# Side-chain swaps in a minibinder against 3-hydroxyacyl-CoA dehydrogenase

The target is 3-hydroxyacyl-CoA dehydrogenase from Brevibacterium.

Target sequence: MTAQLDAPVIRKPHARTSHTRPTPPAPRSPRVETSGVDNVVTALAVACVEILQGRRSASTLVRWATPELIDRLRTFAQVRTKLARTRPAPAARISPGAIRVCHLNPNVVEASVNIMSPDRRRAVALRLESTSGRWILHELVIV

Starting binder: MFVINESDEDLEREIKAMEKFLKELRKRYRNSKNKEKEGKFFRDEIREFVKVYKIYKRIRRRRRQ

Backbone model:
């Protein structure tokens, strides 16, 4: 269990809450709380897309991302939401798809998550750094 | 730390939408009767839009290189 079990709650975007991976990484890929980081990565990817859709406040990331990233997401979400008003359609429901997690070292994870919706697929790339047992999102790319 | 669209077409469409919206915001700022209240609102909105606009323009420039 990770210190971030209270990761931002999203609509059951990944239904595998009871399944932890029983195979810890070999010593050549040591991990800090391996089973929890996958859940954190997935939750953050969905939360970031929801923020950009205007369905979630960027402030929900205050314990999960650097202040600079949160501010940038807030700004992008505000702009995109205002532009979308010229085409008033409900934000598409999203769900997480395939995930990849790579531990570069015990304190740095790079990951990608596919985010699925009826009208498109987006790839979300994330870089997290562990600080005092907590995974913090430092970099985010959404394609 | 940035947000990008998948295609050059999407990127260009968003840049043009922002340019159109910025033109409207600047018009409203010029026409505002109270620069300290109504005008400040439009000035603040312009500042936020310009932040995103500059990022998208940089991405477009890099893709053309």

All structures and binding outcomes here are computed predictions, not measurements.

## N5D+E48A+K51Y

Variant N5D+E48A+K51Y behaves in prediction as an improved binder and becomes the incumbent. In the binder's N-terminal loop, N5 only grazes target R122, whereas D5 forms a salt bridge with target R80. On helix 2, A48 gives up a hydrogen bond to target T75, and Y51 trades packing against T75 for light contact with target R72, T75 and F76.

Elsewhere, binder E14 gains contact with target L83 and R87, while binder A17, E45 and F49 lose some packing. The new charge pairs may help, but no single swap can take the credit.

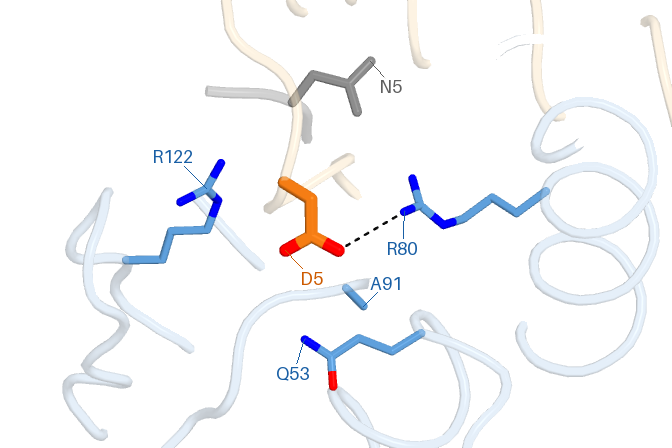
N5D near target R80 and R122, with the old binder laid onto the new pose, the old side chain gray, the new one orange and target residues blue. Only one of the repeated predictions is pictured each time, with dashes for its possible hydrogen bonds; only those that persist from model to model count as bonds in the text.

## F49M

F49M is flagged for lower predicted affinity, and the incumbent stays. On helix 2, binder F49 rests against target V79 and K82; methionine keeps only V79. The broad ring probably covers the lysine's hydrocarbon stem better, and a new contact between binder I4 and target F76 does not compensate.

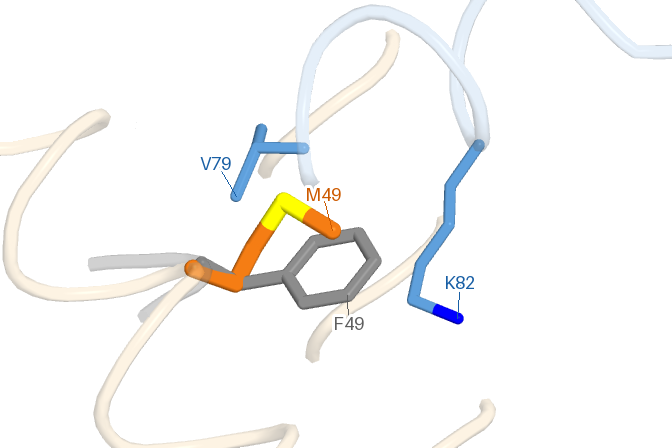
F49M beside target V79 and K82.

## F2V

If we introduce F2V, we expect about the same binding, so the swap is not kept. This loop position shifts from target V141 to target L73 and F76, while binder E14 loses its packing against target L83. One set of nonpolar contacts seems to substitute for another.

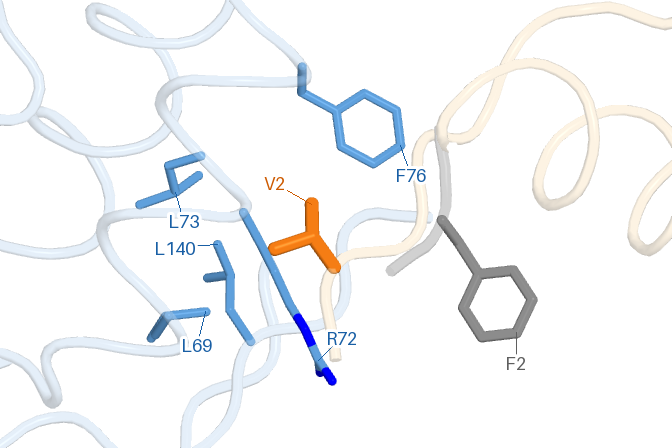
F2V near target L73, F76 and L140, with the old binder laid onto the new pose.

## A48H

For A48H, the model expects binding to fall. Binder A48, on helix 2, brushes target T75 and V79, and the histidine variant cannot be placed reliably. A rigid ring may fit poorly so near the target helix, although glutamate was accommodated here at the start. Alanine stays.

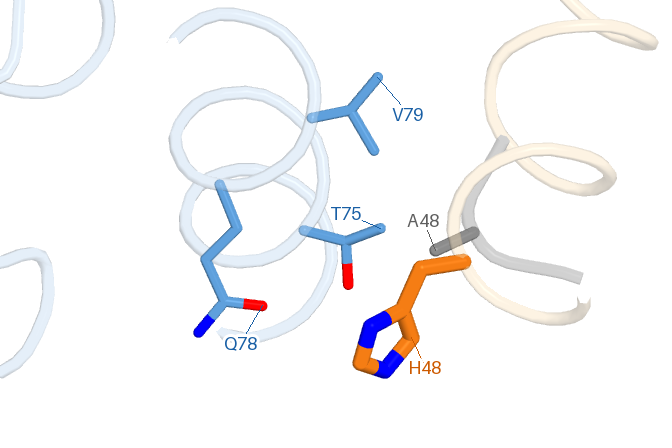
A48H beside target T75, Q78 and V79.

## R13T

The predicted effect of R13T is weaker binding, so arginine remains. Binder R13, on helix 1, lies close to target R87, and removing one of two like charges might seem helpful. Yet the variant's placement becomes uncertain, and the contacts do not explain the loss.

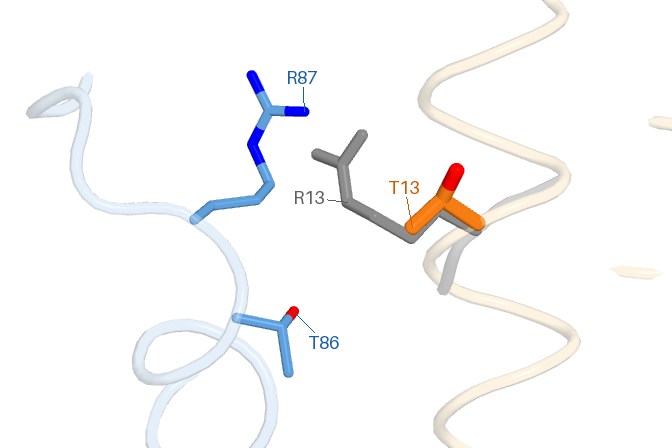
R13T near target T86 and R87, with the variant laid onto the earlier design's pose.

## V52D

If V52D is made, binding is predicted to be far poorer, and the swap is dropped. Binder V52 presses from helix 2 against target F76 and V79; with aspartate, no dependable complex emerges. The likely cost is stripping water from a carboxylate on a nonpolar patch that offers it no partner.

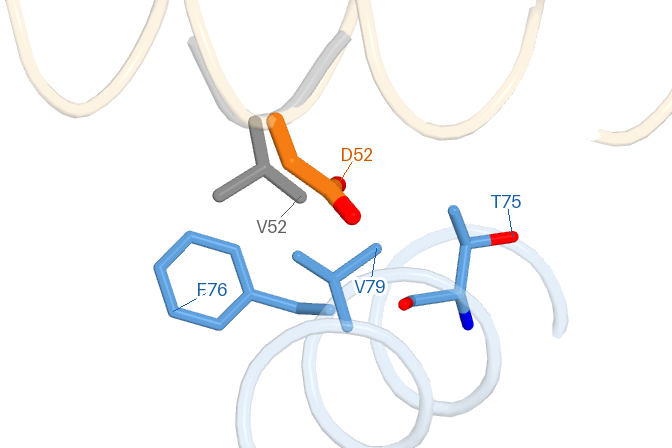
V52D near target T75, F76 and V79, with the variant laid onto the earlier design's pose.

## D10E

Variant D10E is modelled as a compromised binder and is set aside. On helix 1, binder D10 sits just within reach of target R87, but glutamate holds no consistent target contact. Since the charge is unchanged, the extra methylene may misplace the carboxylate.

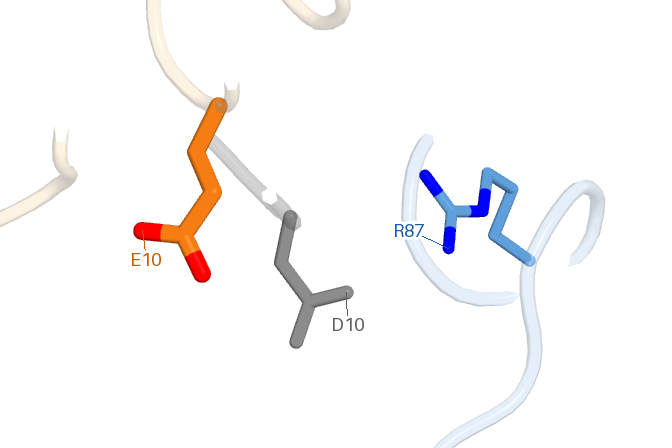
D10E beside target R87.

## E14R

With E14R, computed affinity goes sharply down, and the incumbent stands. Binder E14, on helix 1, lies against target L83 and R87 and forms a salt bridge with the latter. The arginine variant has no trustworthy placement, plausibly because attraction to R87 turns into repulsion.

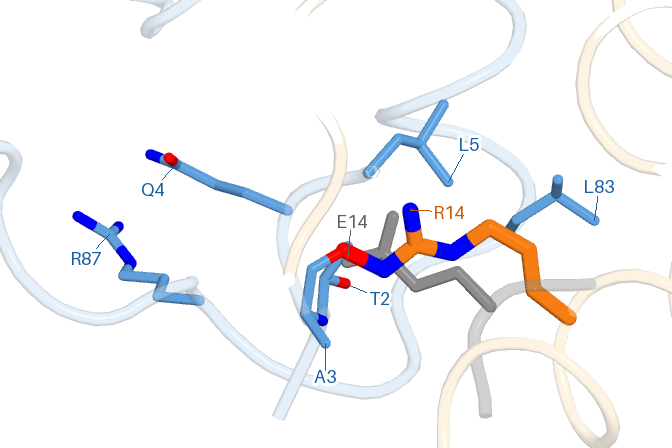
E14R with target L83, R87 and N-terminal residues T2 to L5.

## F49L

If we introduce F49L, the prediction is much looser binding, so phenylalanine stays. Its ring spans target V79 and K82, whereas leucine leaves the complex poorly defined. Taken with F49M, this suggests that hydrophobicity alone is insufficient here and that the ring's reach or flat shape matters.

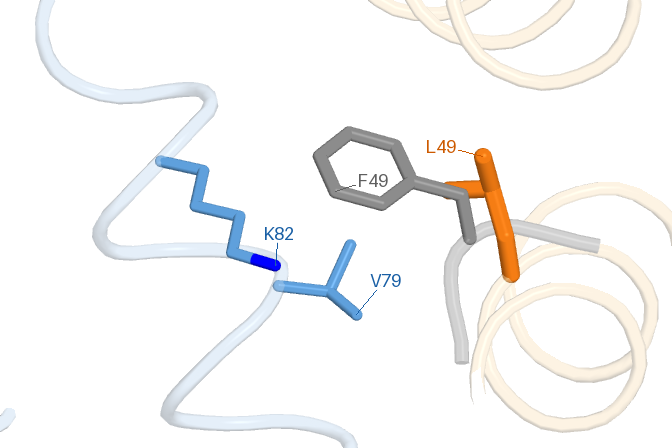
F49L beside target V79 and K82.

## F21W

For F21W, binding is expected to fall, and the swap is discarded. Binder F21 extends from helix 1 onto target L83. The tryptophan variant finds no convincing arrangement on the target, perhaps because its double ring is too bulky for the space.

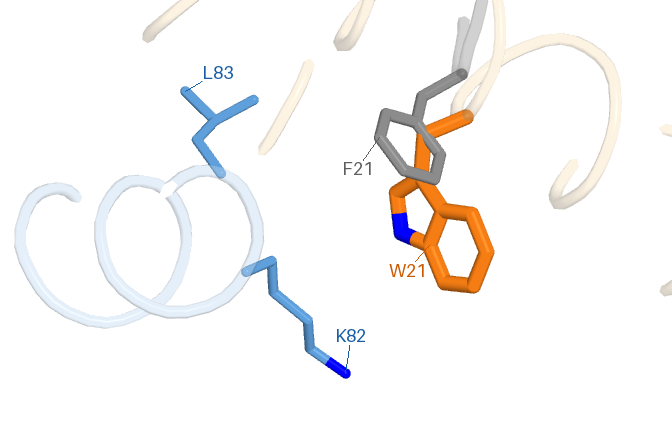
F21W beside target K82 and L83.

## E14D

The predicted effect of E14D is stronger binding, making this variant the incumbent. Aspartate keeps the packing against target L83 but, in this structure, lacks glutamate's packing and salt bridge with target R87. The contacts thus do not explain the gain, though a shorter acid may keep negative charge near R87 with less flexibility to lose.

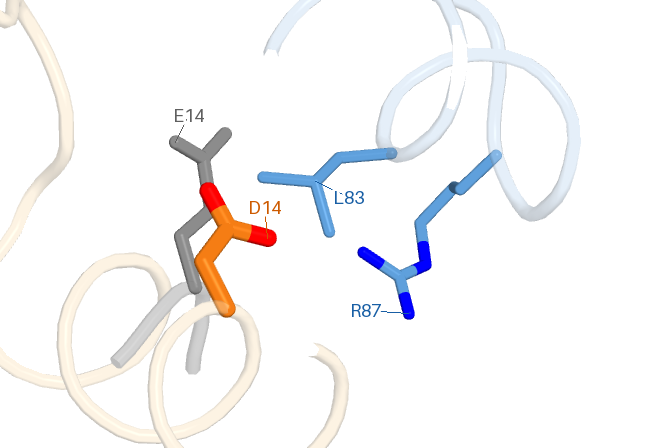
E14D beside target L83 and R87.

## F2V on the D14 background

If F2V is made now, modelled binding is better, and the swap is carried forward. In the incumbent, binder F2 nestles among target L52, R72, L73, F76 and L140; valine merely skims L140. Binder Y51 gains packing against target F76, while binder I4 loses a backbone hydrogen bond to target R120.

These changes offer no clear reason for improvement. The same swap was neutral before E14D, so its value appears to depend on context.

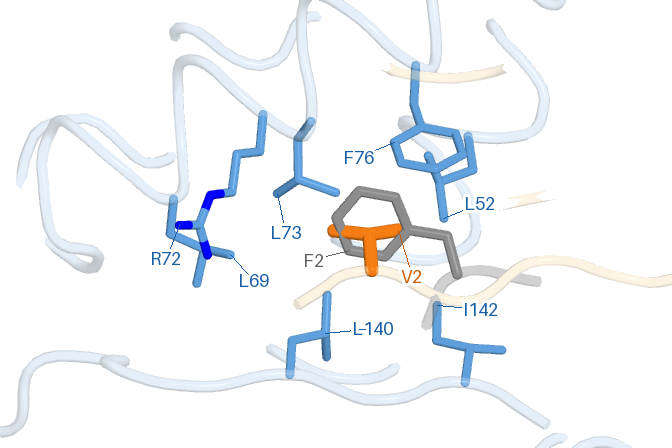
F2V among target L52, R72, L73, F76 and L140.

## D14L

Variant D14L behaves in prediction as a severely compromised binder and is rejected. In the current incumbent, binder D14 both touches target L83 and forms a salt bridge with target R87. Leucine retains only the L83 contact. Binder F21 also loses L83, and added packing by binder D5 and F49 brings no rescue. All the variants at position 14 point to a need for negative charge.

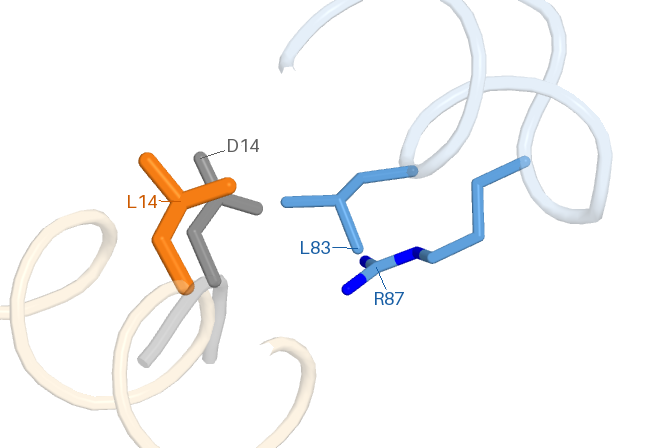
D14L beside target L83 and R87.

## E6L

E6L is flagged for higher predicted affinity and joins the incumbent. In the loop, binder E6 makes a backbone hydrogen bond to target R120; leucine instead has only glancing contact with target R80, R87 and R120. Losing an acid near arginines looks unfavorable, and the contacts leave the benefit unexplained.

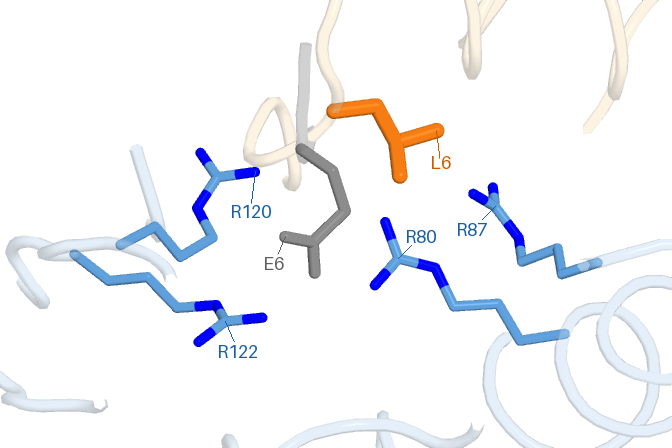
E6L among target R80, R87, R120 and R122.

## I4N

If we introduce I4N, we expect tighter binding, and the variant becomes the incumbent. Both residues pair the binder loop's backbone with that of target I142, but asparagine gives up packing against target V143. That packing seems dispensable. A polar side chain may suit the site better, though no new contact shows why.

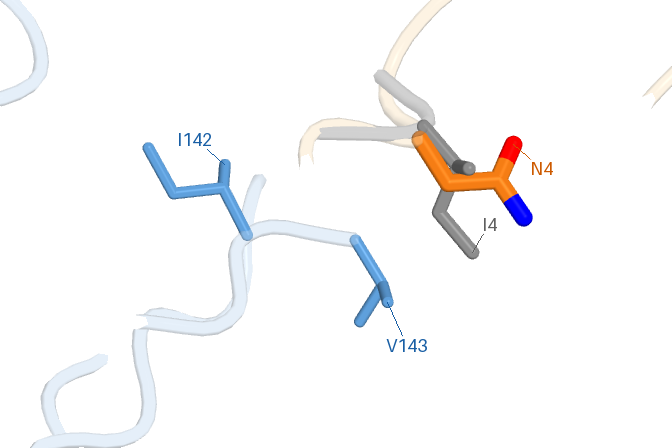
I4N beside target I142 and V143.

## F21I

For F21I, the model expects binding to hold roughly level, so the incumbent is unchanged. Isoleucine only just reaches target L83, which phenylalanine contacts firmly, and binder D10 loses a salt bridge with target R87. Position 21 appears to tolerate a smaller hydrophobe better than a larger one.

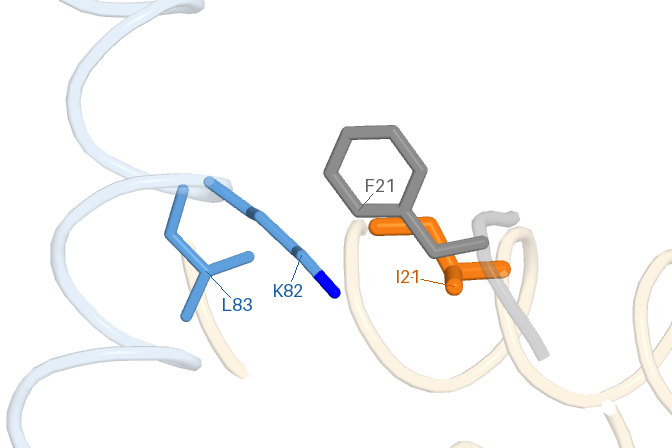
F21I beside target K82 and L83.

## V3I

V3I leaves predicted binding neither clearly stronger nor weaker, and it is not adopted. In the loop, binder V3 already leans on target L52 and F76. Isoleucine adds target I142, and binder F21 picks up target T86, but valine apparently supplies what this patch needs.

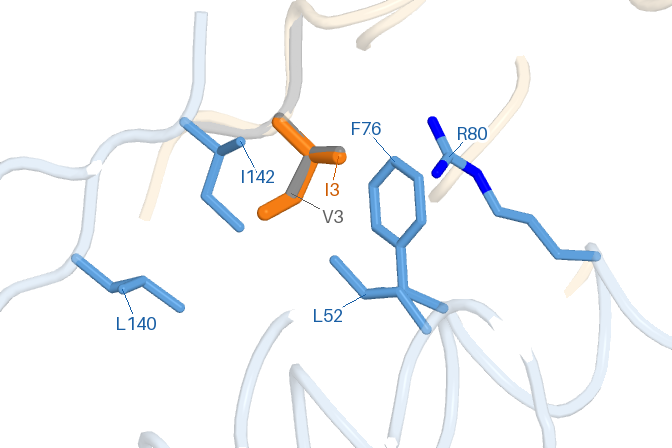
V3I among target L52, F76 and I142.

## D5A

If D5A is made, binding is expected to be far poorer, so aspartate stays. Binder D5 forms salt bridges with target R80 and R122 and fits against target R122 and I142. Alanine preserves only the backbone hydrogen bond to target R120, and binder V2 loses contact with target V141. The carboxylate probably anchors the loop between the arginines.

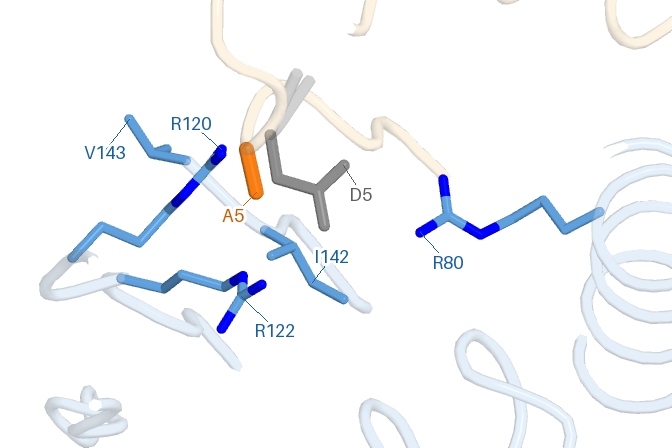
D5A among target R80, R120, R122 and I142.

## The resulting design

The best design overall carries F2V+I4N+N5D+E6L+E14D+E48A+K51Y and is predicted to bind far better than the starting binder, with a confidently modelled interface.

Final binder: MVVNDLSDEDLERDIKAMEKFLKELRKRYRNSKNKEKEGKFFRDEIRAFVYVYKIYKRIRRRRRQ

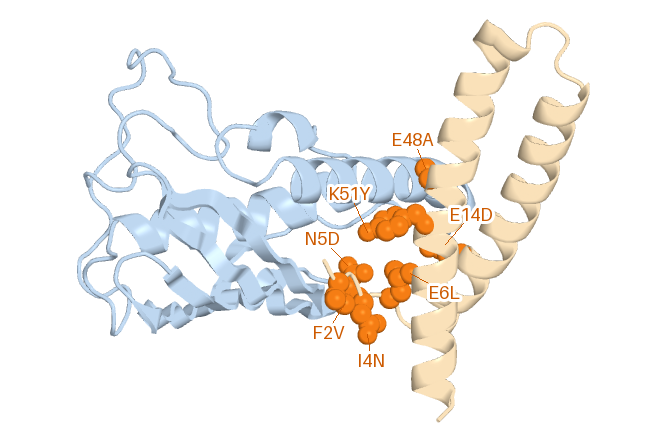
The whole final complex, with the target pale blue, the binder pale orange and side chains that differ from the start as orange spheres.

## What this target wants

The predictions favor short acids facing the target's arginines: binder D5 at target R80 and R122, and binder D10 and D14 at target R87. They also favor nonpolar cover along the target helix, with binder V52 on target F76 and V79, aromatic F49 on target V79 and K82, and phenylalanine or isoleucine at binder position 21 near target L83.

In the favored loop, binder V2 and N4 form backbone hydrogen bonds with the target strand carrying L140 and I142, while valine or isoleucine at position 3 covers target L52 and F76.

The predictions weigh most heavily against removing the acid at binder position 5 or 14, placing an acid at 52, or putting leucine at 49. They also disfavor methionine at 49, histidine at 48, tryptophan at 21, threonine at 13 and glutamate at 10.